# Side-chain replacements in a minibinder against an HTH crp-type domain-containing protein

The target is a bacterial HTH crp-type domain-containing protein.

Target sequence: MPSAFDKLASTRRHVRSGGPLFSAGDPFGSLYGVQGGFFKTSAVDGEGRWQVTGFYMAGDLLGLDGIGAGRYQLTATALEDSVVAVMPYPLDLQCELHGTLSREIVREHRLMLLLGSMHAEQRLAVFLLNLSRRLQRRGYSPLEFHLRMTRADIGSYLGMTLETVSRLFSRLQEQGILEIEQRHVRLIDADRLRAIAEPA

Starting binder sequence: GIREKIAEVLETLKQLIANTKRRIEEARKEGSLAGEALAAVLERLLDAYELAADYVERLAKKPEISPGEEKMVYQLADIVNGNLNNQ

Predicted starting complex, target first:
Amino acid sequence: MPSAFDKLASTRRHVRSGGPLFSAGDPFGSLYGVQGGFFKTSAVDGEGRWQVTGFYMAGDLLGLDGIGAGRYQLTATALEDSVVAVMPYPLDLQCELHGTLSREIVREHRLMLLLGSMHAEQRLAVFLLNLSRRLQRRGYSPLEFHLRMTRADIGSYLGMTLETVSRLFSRLQEQGILEIEQRHVRLIDADRLRAIAEPA
Amino acid sequence: GIREKIAEVLETLKQLIANTKRRIEEARKEGSLAGEALAAVLERLLDAYELAADYVERLAKKPEISPGEEKMVYQLADIVNGNLNNQ
């Protein structure tokens, strides 16, 4: 679990499960590198409900939403007891990076929104494939892993109900595509999962 | 036609994947917070490109392309061709 964050951190900060790292509207001052634990980000949607906007594991950066805005745009909440590297972000660097980072963030967002514009089952498949790839990049198994968020959080992230998420997991298991017990997932047939991620 | 567009999009995605991997390596060589911030964003983009490439590669093998699939290919082309003039 060593990372570049170890060298860049001014300090480390522990955040208890359920506790906030930062809240929307807080003055921007630092980026946070996840060194251990797990986080979600959330924002209020157009109907006044909190909606999950992302999940973050060891090696991920939090706080990018505050660059150029002067304030965090999202609330970051720990889903496990967590440790982050606190990396103060100098104001003079914010202007230089704002344009470059903004362009790349928008590209990623557009692609993932497009890939997730499908039916609910396709959206879940894309989510699992994306998570698998992220885990593999960090040296974890891409085919067997623990979901470190609730099905309610997955539903909020994907724009579907908890019941729909649970039904879709059961269906994928019945088809032999994956096995799931509580939060433990084993991808039995990744090729078939990829086929489900395709539009109808 | 749609088959030519699929091949074009797939080739563009493969080039974007290779370029993005190189940019991540370059960003991380500096050891700076700025470099790590860029690398983190580029890693997310790389994952998205790879998912898109897997999708388009599977489409290339299908005997028929549905209207929904054709629309998706067109939308992917707009994102990868229209917004990446420097590629």

All structures and outcomes here come from computational prediction, and none is measured.

## Round 1: G31K

Problem: What does the replacement G31K do in a loop of the binder?

Solution: Computed binding holds steady, so the starting sequence remains the working design. Glycine and lysine both only graze target Leu8, which suggests that this position contributes little.

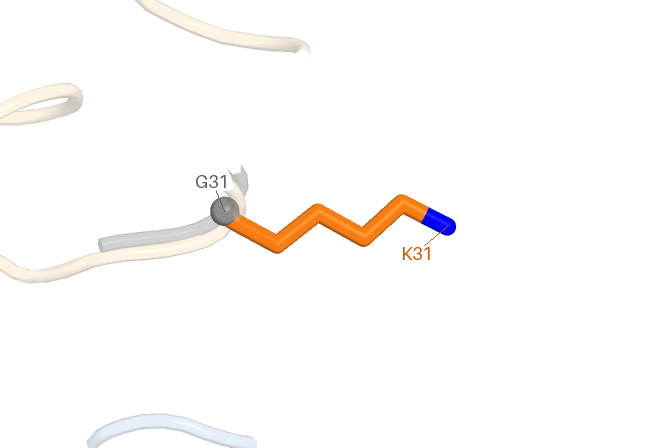
G31K, with no target residue near enough to draw; close-ups show old side chains in gray, new ones in orange and target residues in blue. Here and below, any dashes link polar atoms that lie close in one sampled model; the text counts only contacts that most of the models share.

## Round 2: L38D

Problem: How does the binder fare with L38D in helix 2?

Solution: Computed binding goes down, and Leu38 stays. Leucine rests against target Leu101, whereas aspartate scarcely reaches Leu97 and Leu101. A short, charged side chain probably suits this nonpolar patch poorly.

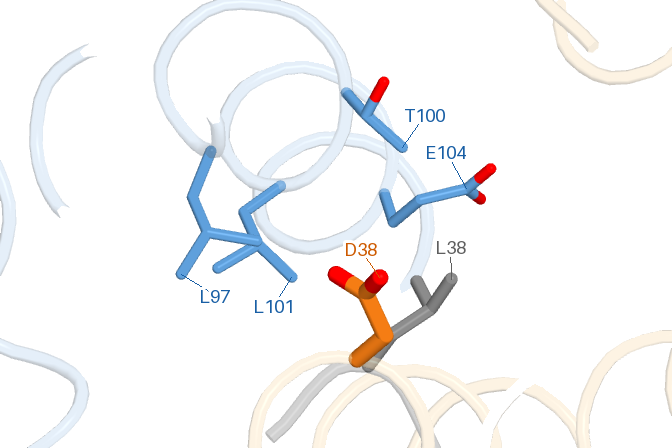
L38D beside target Leu97, Thr100, Leu101 and Glu104.

## Round 3: E50D

Problem: E50D shortens an acidic side chain in helix 2. What follows?

Solution: Computed binding is about the same, so Glu50 remains. Either acid lies against target Arg133 and forms a salt bridge with it, so the exact length seems unimportant.

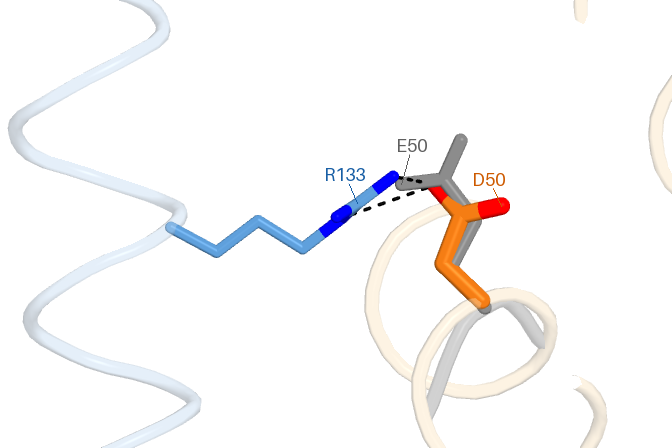
E50D next to target Arg133.

## Round 4: L45R

Problem: What is the effect of L45R, midway along helix 2?

Solution: Computed binding goes down, and the replacement is dropped. Binder Leu45 sits against target Arg107 and Glu108. Arginine instead forms a salt bridge with target Glu104 but brings its positive charge near Arg107. Repulsion and lost packing may outweigh the new pairing.

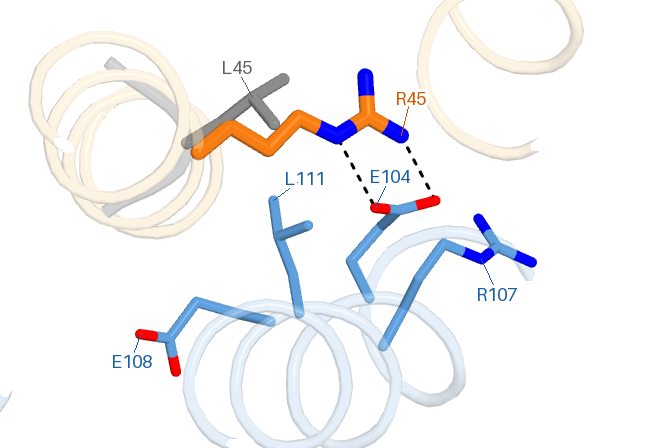
L45R among target Glu104, Arg107, Glu108 and Leu111.

## Round 5: L76K

Problem: L76K puts a charge into helix 3. How does the design respond?

Solution: With lysine, computed binding goes down, so Leu76 is retained. Both side chains contact target Leu114, but a charged group is plausibly costly beside that leucine. Contacts also shift elsewhere, with binder Leu51 leaving target Met112.

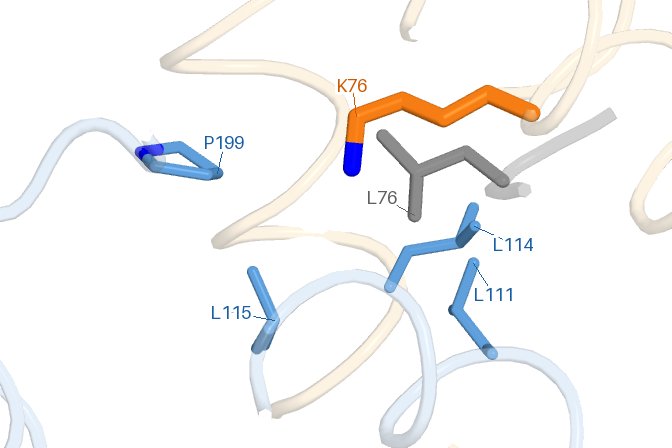
L76K with target Leu111, Leu114, Leu115 and Pro199.

## Round 6: R23N

Problem: What happens with R23N in helix 1?

Solution: Computed binding goes down sharply, and Arg23 stays. This binder arginine forms a salt bridge with target Glu104, despite the like charge of Arg107 nearby. Losing the bridge may be the cause, but the variant cannot be placed reliably, so its contacts are unknown.

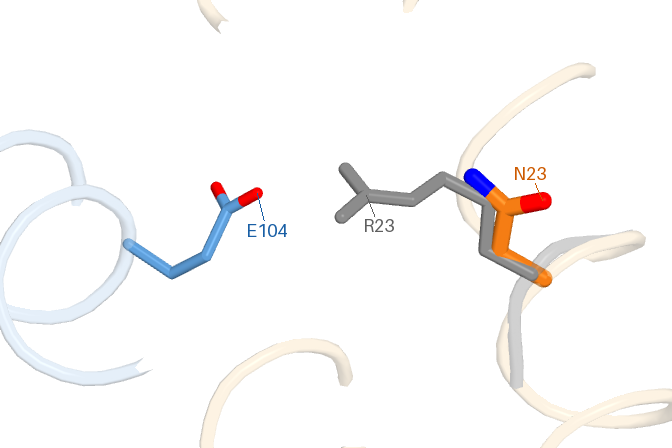
R23N overlaid on the working design's pose, with target Glu104.

## Round 7: L33R

Problem: What comes of L33R, near the start of helix 2?

Solution: Computed binding goes far down, so leucine is kept. Binder Leu33 nestles among target Leu8, Leu31, Met87 and Tyr89, and arginine holds on only to Leu8. This hydrophobic cluster appears to need a nonpolar partner.

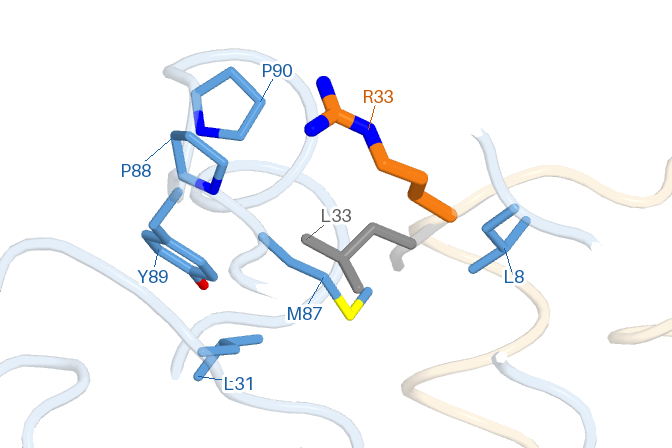
L33R amid target Leu8, Leu31, Met87 and Tyr89.

## Round 8: R23Y

Problem: R23Y places an aromatic ring in helix 1. What is the result?

Solution: Computed binding goes down steeply, and tyrosine is discarded. The prediction settles on no dependable arrangement of the complex. Since both a small and a large neutral residue fare badly, binder Arg23 probably matters for its charge pairing with target Glu104.

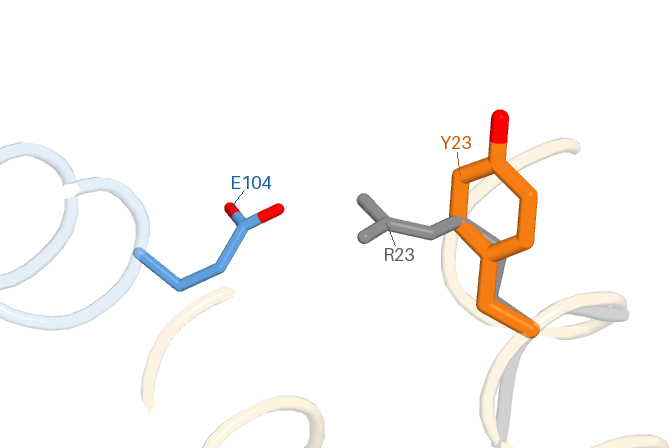
R23Y superimposed on the working design's pose, near target Glu104.

## Round 9: A52D

Problem: How does A52D in helix 2 affect the design?

Solution: Computed binding goes down by a wide margin, leaving Ala52 in place. The alanine only brushes target Leu115, and the variant yields no trustworthy model of the complex. A likely explanation is that aspartate forces extra bulk and charge against a nonpolar surface.

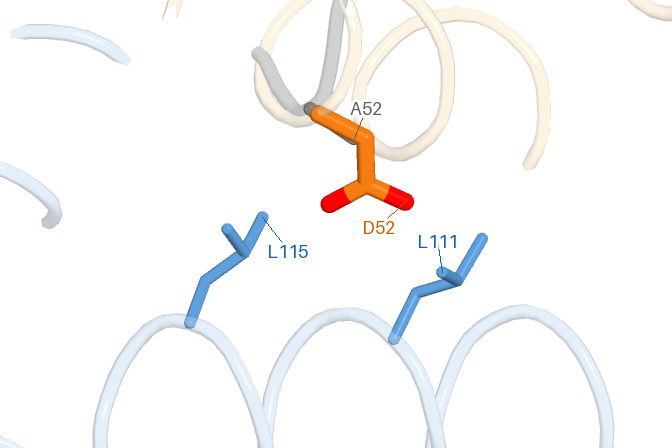
A52D mapped onto the working design's pose, beside target Leu111 and Leu115.

## Round 10: R44H

Problem: What does R44H change in helix 2?

Solution: Computed binding hardly moves, and Arg44 remains. Histidine preserves the contact with target Glu108, adds a hydrogen bond to Asp60 and removes a like charge near Arg134. The contacts do not explain why this brings no gain.

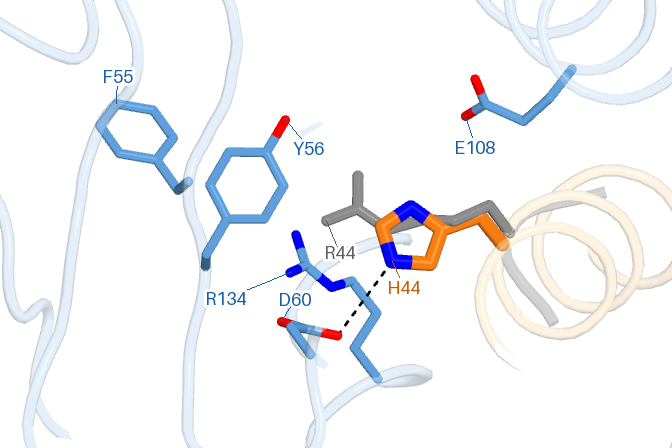
R44H with target Phe55, Tyr56, Asp60, Glu108 and Arg134.

## Round 11: L51Y

Problem: L51Y enlarges a side chain in helix 2. Does it matter?

Solution: Computed binding stays level, so Leu51 is kept. Leucine touches target Met112, Leu129 and Asn130. Tyrosine meets Met112, Leu115, Val126 and Pro199, and hydrogen-bonds to the target backbone at Ala197. It seems to trade one set of contacts for a comparable one.

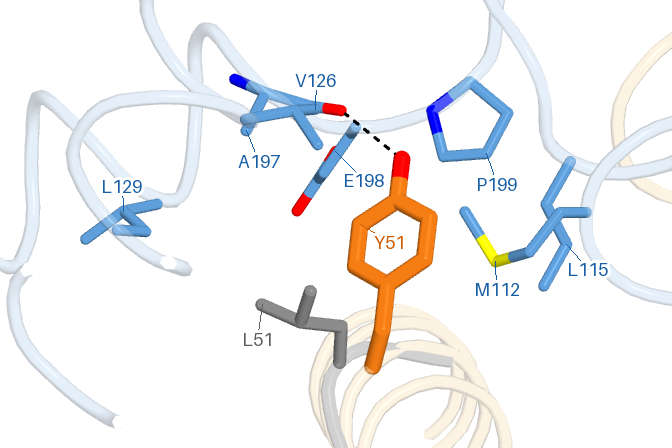
L51Y among target Met112, Leu115, Val126, Leu129, Ala197 and Pro199.

## Round 12: E69Q

Problem: E69Q removes a charge from helix 3. What follows?

Solution: Computed binding goes up, and E69Q enters the working design. Both side chains merely skim target Pro199 and Ala200. Elsewhere, binder Lys62 gains a salt bridge with target Glu198, and binder Arg58 a hydrogen bond to the backbone of target Asp191. Less negative charge may help the binder settle against this acidic end of the target.

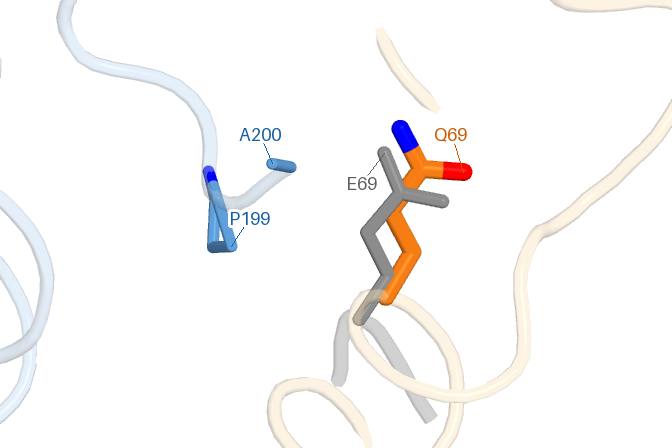
E69Q near target Pro199 and Ala200.

## Round 13: N86D

Problem: With Gln69 in place, what does N86D do at the end of helix 3?

Solution: Computed binding is essentially unchanged, and Asn86 stays. A hydrogen bond from its backbone to target Arg107 gives way to a salt bridge with the same arginine, apparently an even exchange.

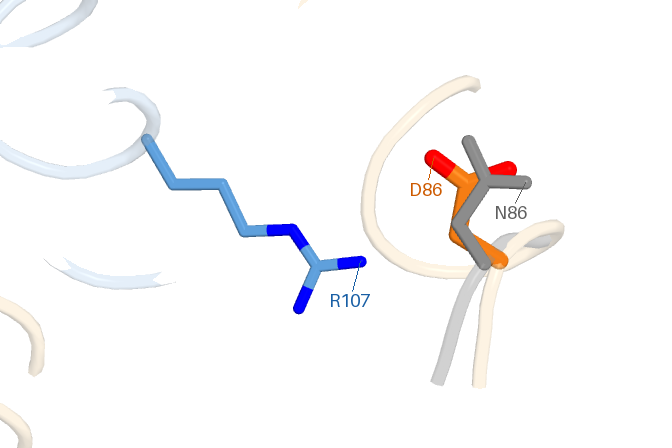
N86D beside target Arg107.

## Round 14: I79W

Problem: How does the design fare with I79W in helix 3?

Solution: There is little change in computed binding, so Ile79 remains. Isoleucine lies against target Arg110 and Leu114, while tryptophan lies against Arg107 and Leu111. Each covers similar chemistry, which may explain the tie.

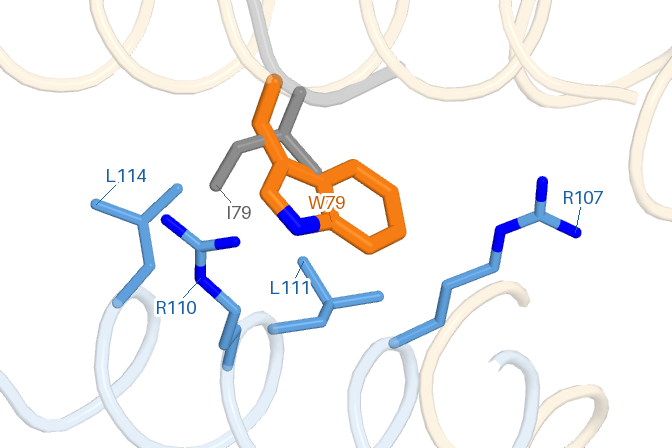
I79W with target Arg107, Arg110, Leu111 and Leu114.

## Round 15: A40V

Problem: A40V introduces a branched side chain into helix 2. What happens?

Solution: Computed binding goes up, so A40V joins E69Q in the working design. Both alanine and valine contact target Leu61. Valine may cover that leucine more fully, although it gains no new partner to account for the improvement.

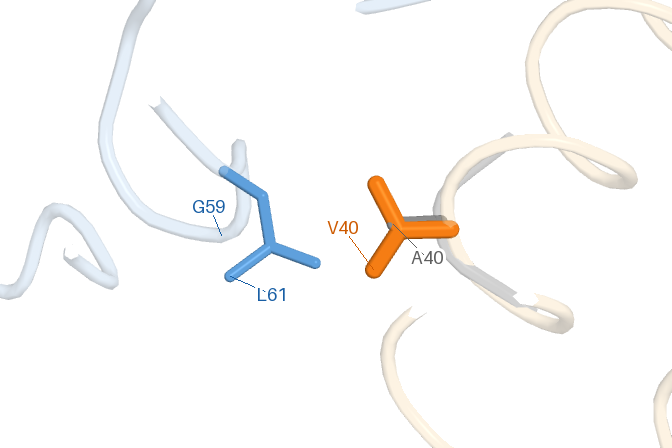
A40V next to target Gly59 and Leu61.

## Round 16: L33E

Problem: What is the effect of L33E, which puts an acid early in helix 2?

Solution: Computed binding goes down heavily, and Leu33 stays. Glutamate still reaches target Leu8 and Met87 but loses Leu31 and Tyr89. Together with L33R, this suggests that the cluster disfavors charge of either sign.

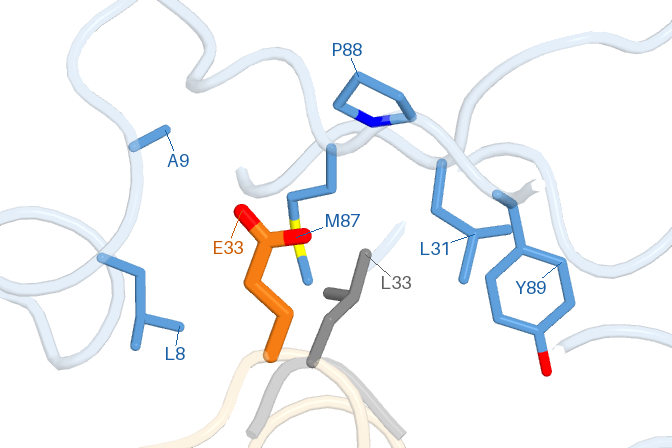
L33E amid target Leu8, Leu31, Met87 and Tyr89.

## Round 17: L45R

Problem: What does L45R in helix 2 do now that the binder carries Val40 and Gln69?

Solution: Computed binding goes down sharply, a larger drop than in round 4, and leucine is retained. This time arginine preserves the packing against target Arg107 and Glu108 while pairing with Glu104. Its charge lies near Arg107 in both rounds, making repulsion a plausible common cause, though the contacts do not clearly explain the larger penalty.

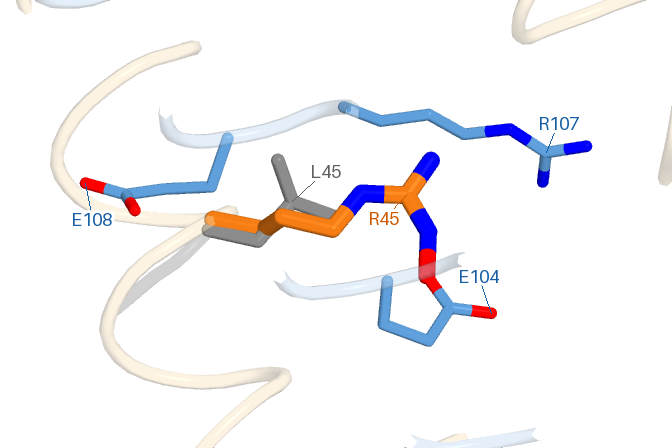
L45R beside target Glu104, Arg107 and Glu108.

## The design with A40V and E69Q

The best design carries A40V and E69Q, and its computed binding is far above that of the start.

Final binder sequence: GIREKIAEVLETLKQLIANTKRRIEEARKEGSLAGEALAVVLERLLDAYELAADYVERLAKKPEISPGQEKMVYQLADIVNGNLNNQ

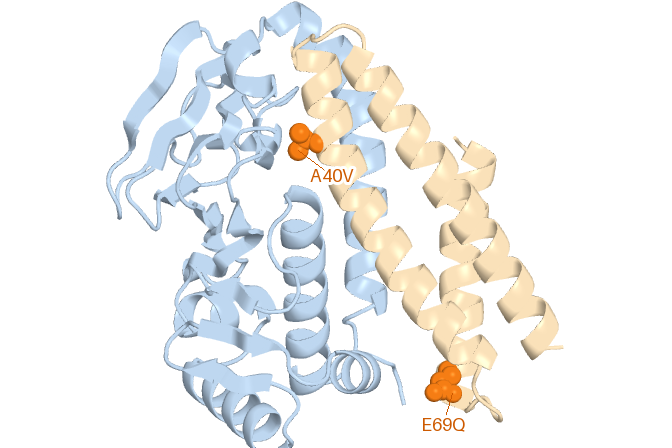
The final complex, with the target in pale blue, the binder in pale orange and the side chains that differ from the start as orange spheres.

## What this target wants from a binder

The predictions favor a largely nonpolar face on binder helix 2: Leu33 in the cluster of target Leu8, Leu31, Met87 and Tyr89, Leu38 against target Leu101, Val40 against target Leu61, Leu45 alongside target Arg107 and Glu108, and a small Ala52 by target Leu111 and Leu115. In helix 3, Leu76 extends this face to target Leu114.

Around that core, they favor a positive Arg23 opposite target Glu104, and neutral glutamine over glutamate at binder position 69. Binder positions 31, 44, 50, 51, 79 and 86 each tolerate the alternative tried, including aromatic rings at 51 and 79, without predicted gain.

The changes to avoid are removing the binder's charge at position 23 and putting charged side chains on its nonpolar face, where computed binding goes down even when a new salt bridge forms.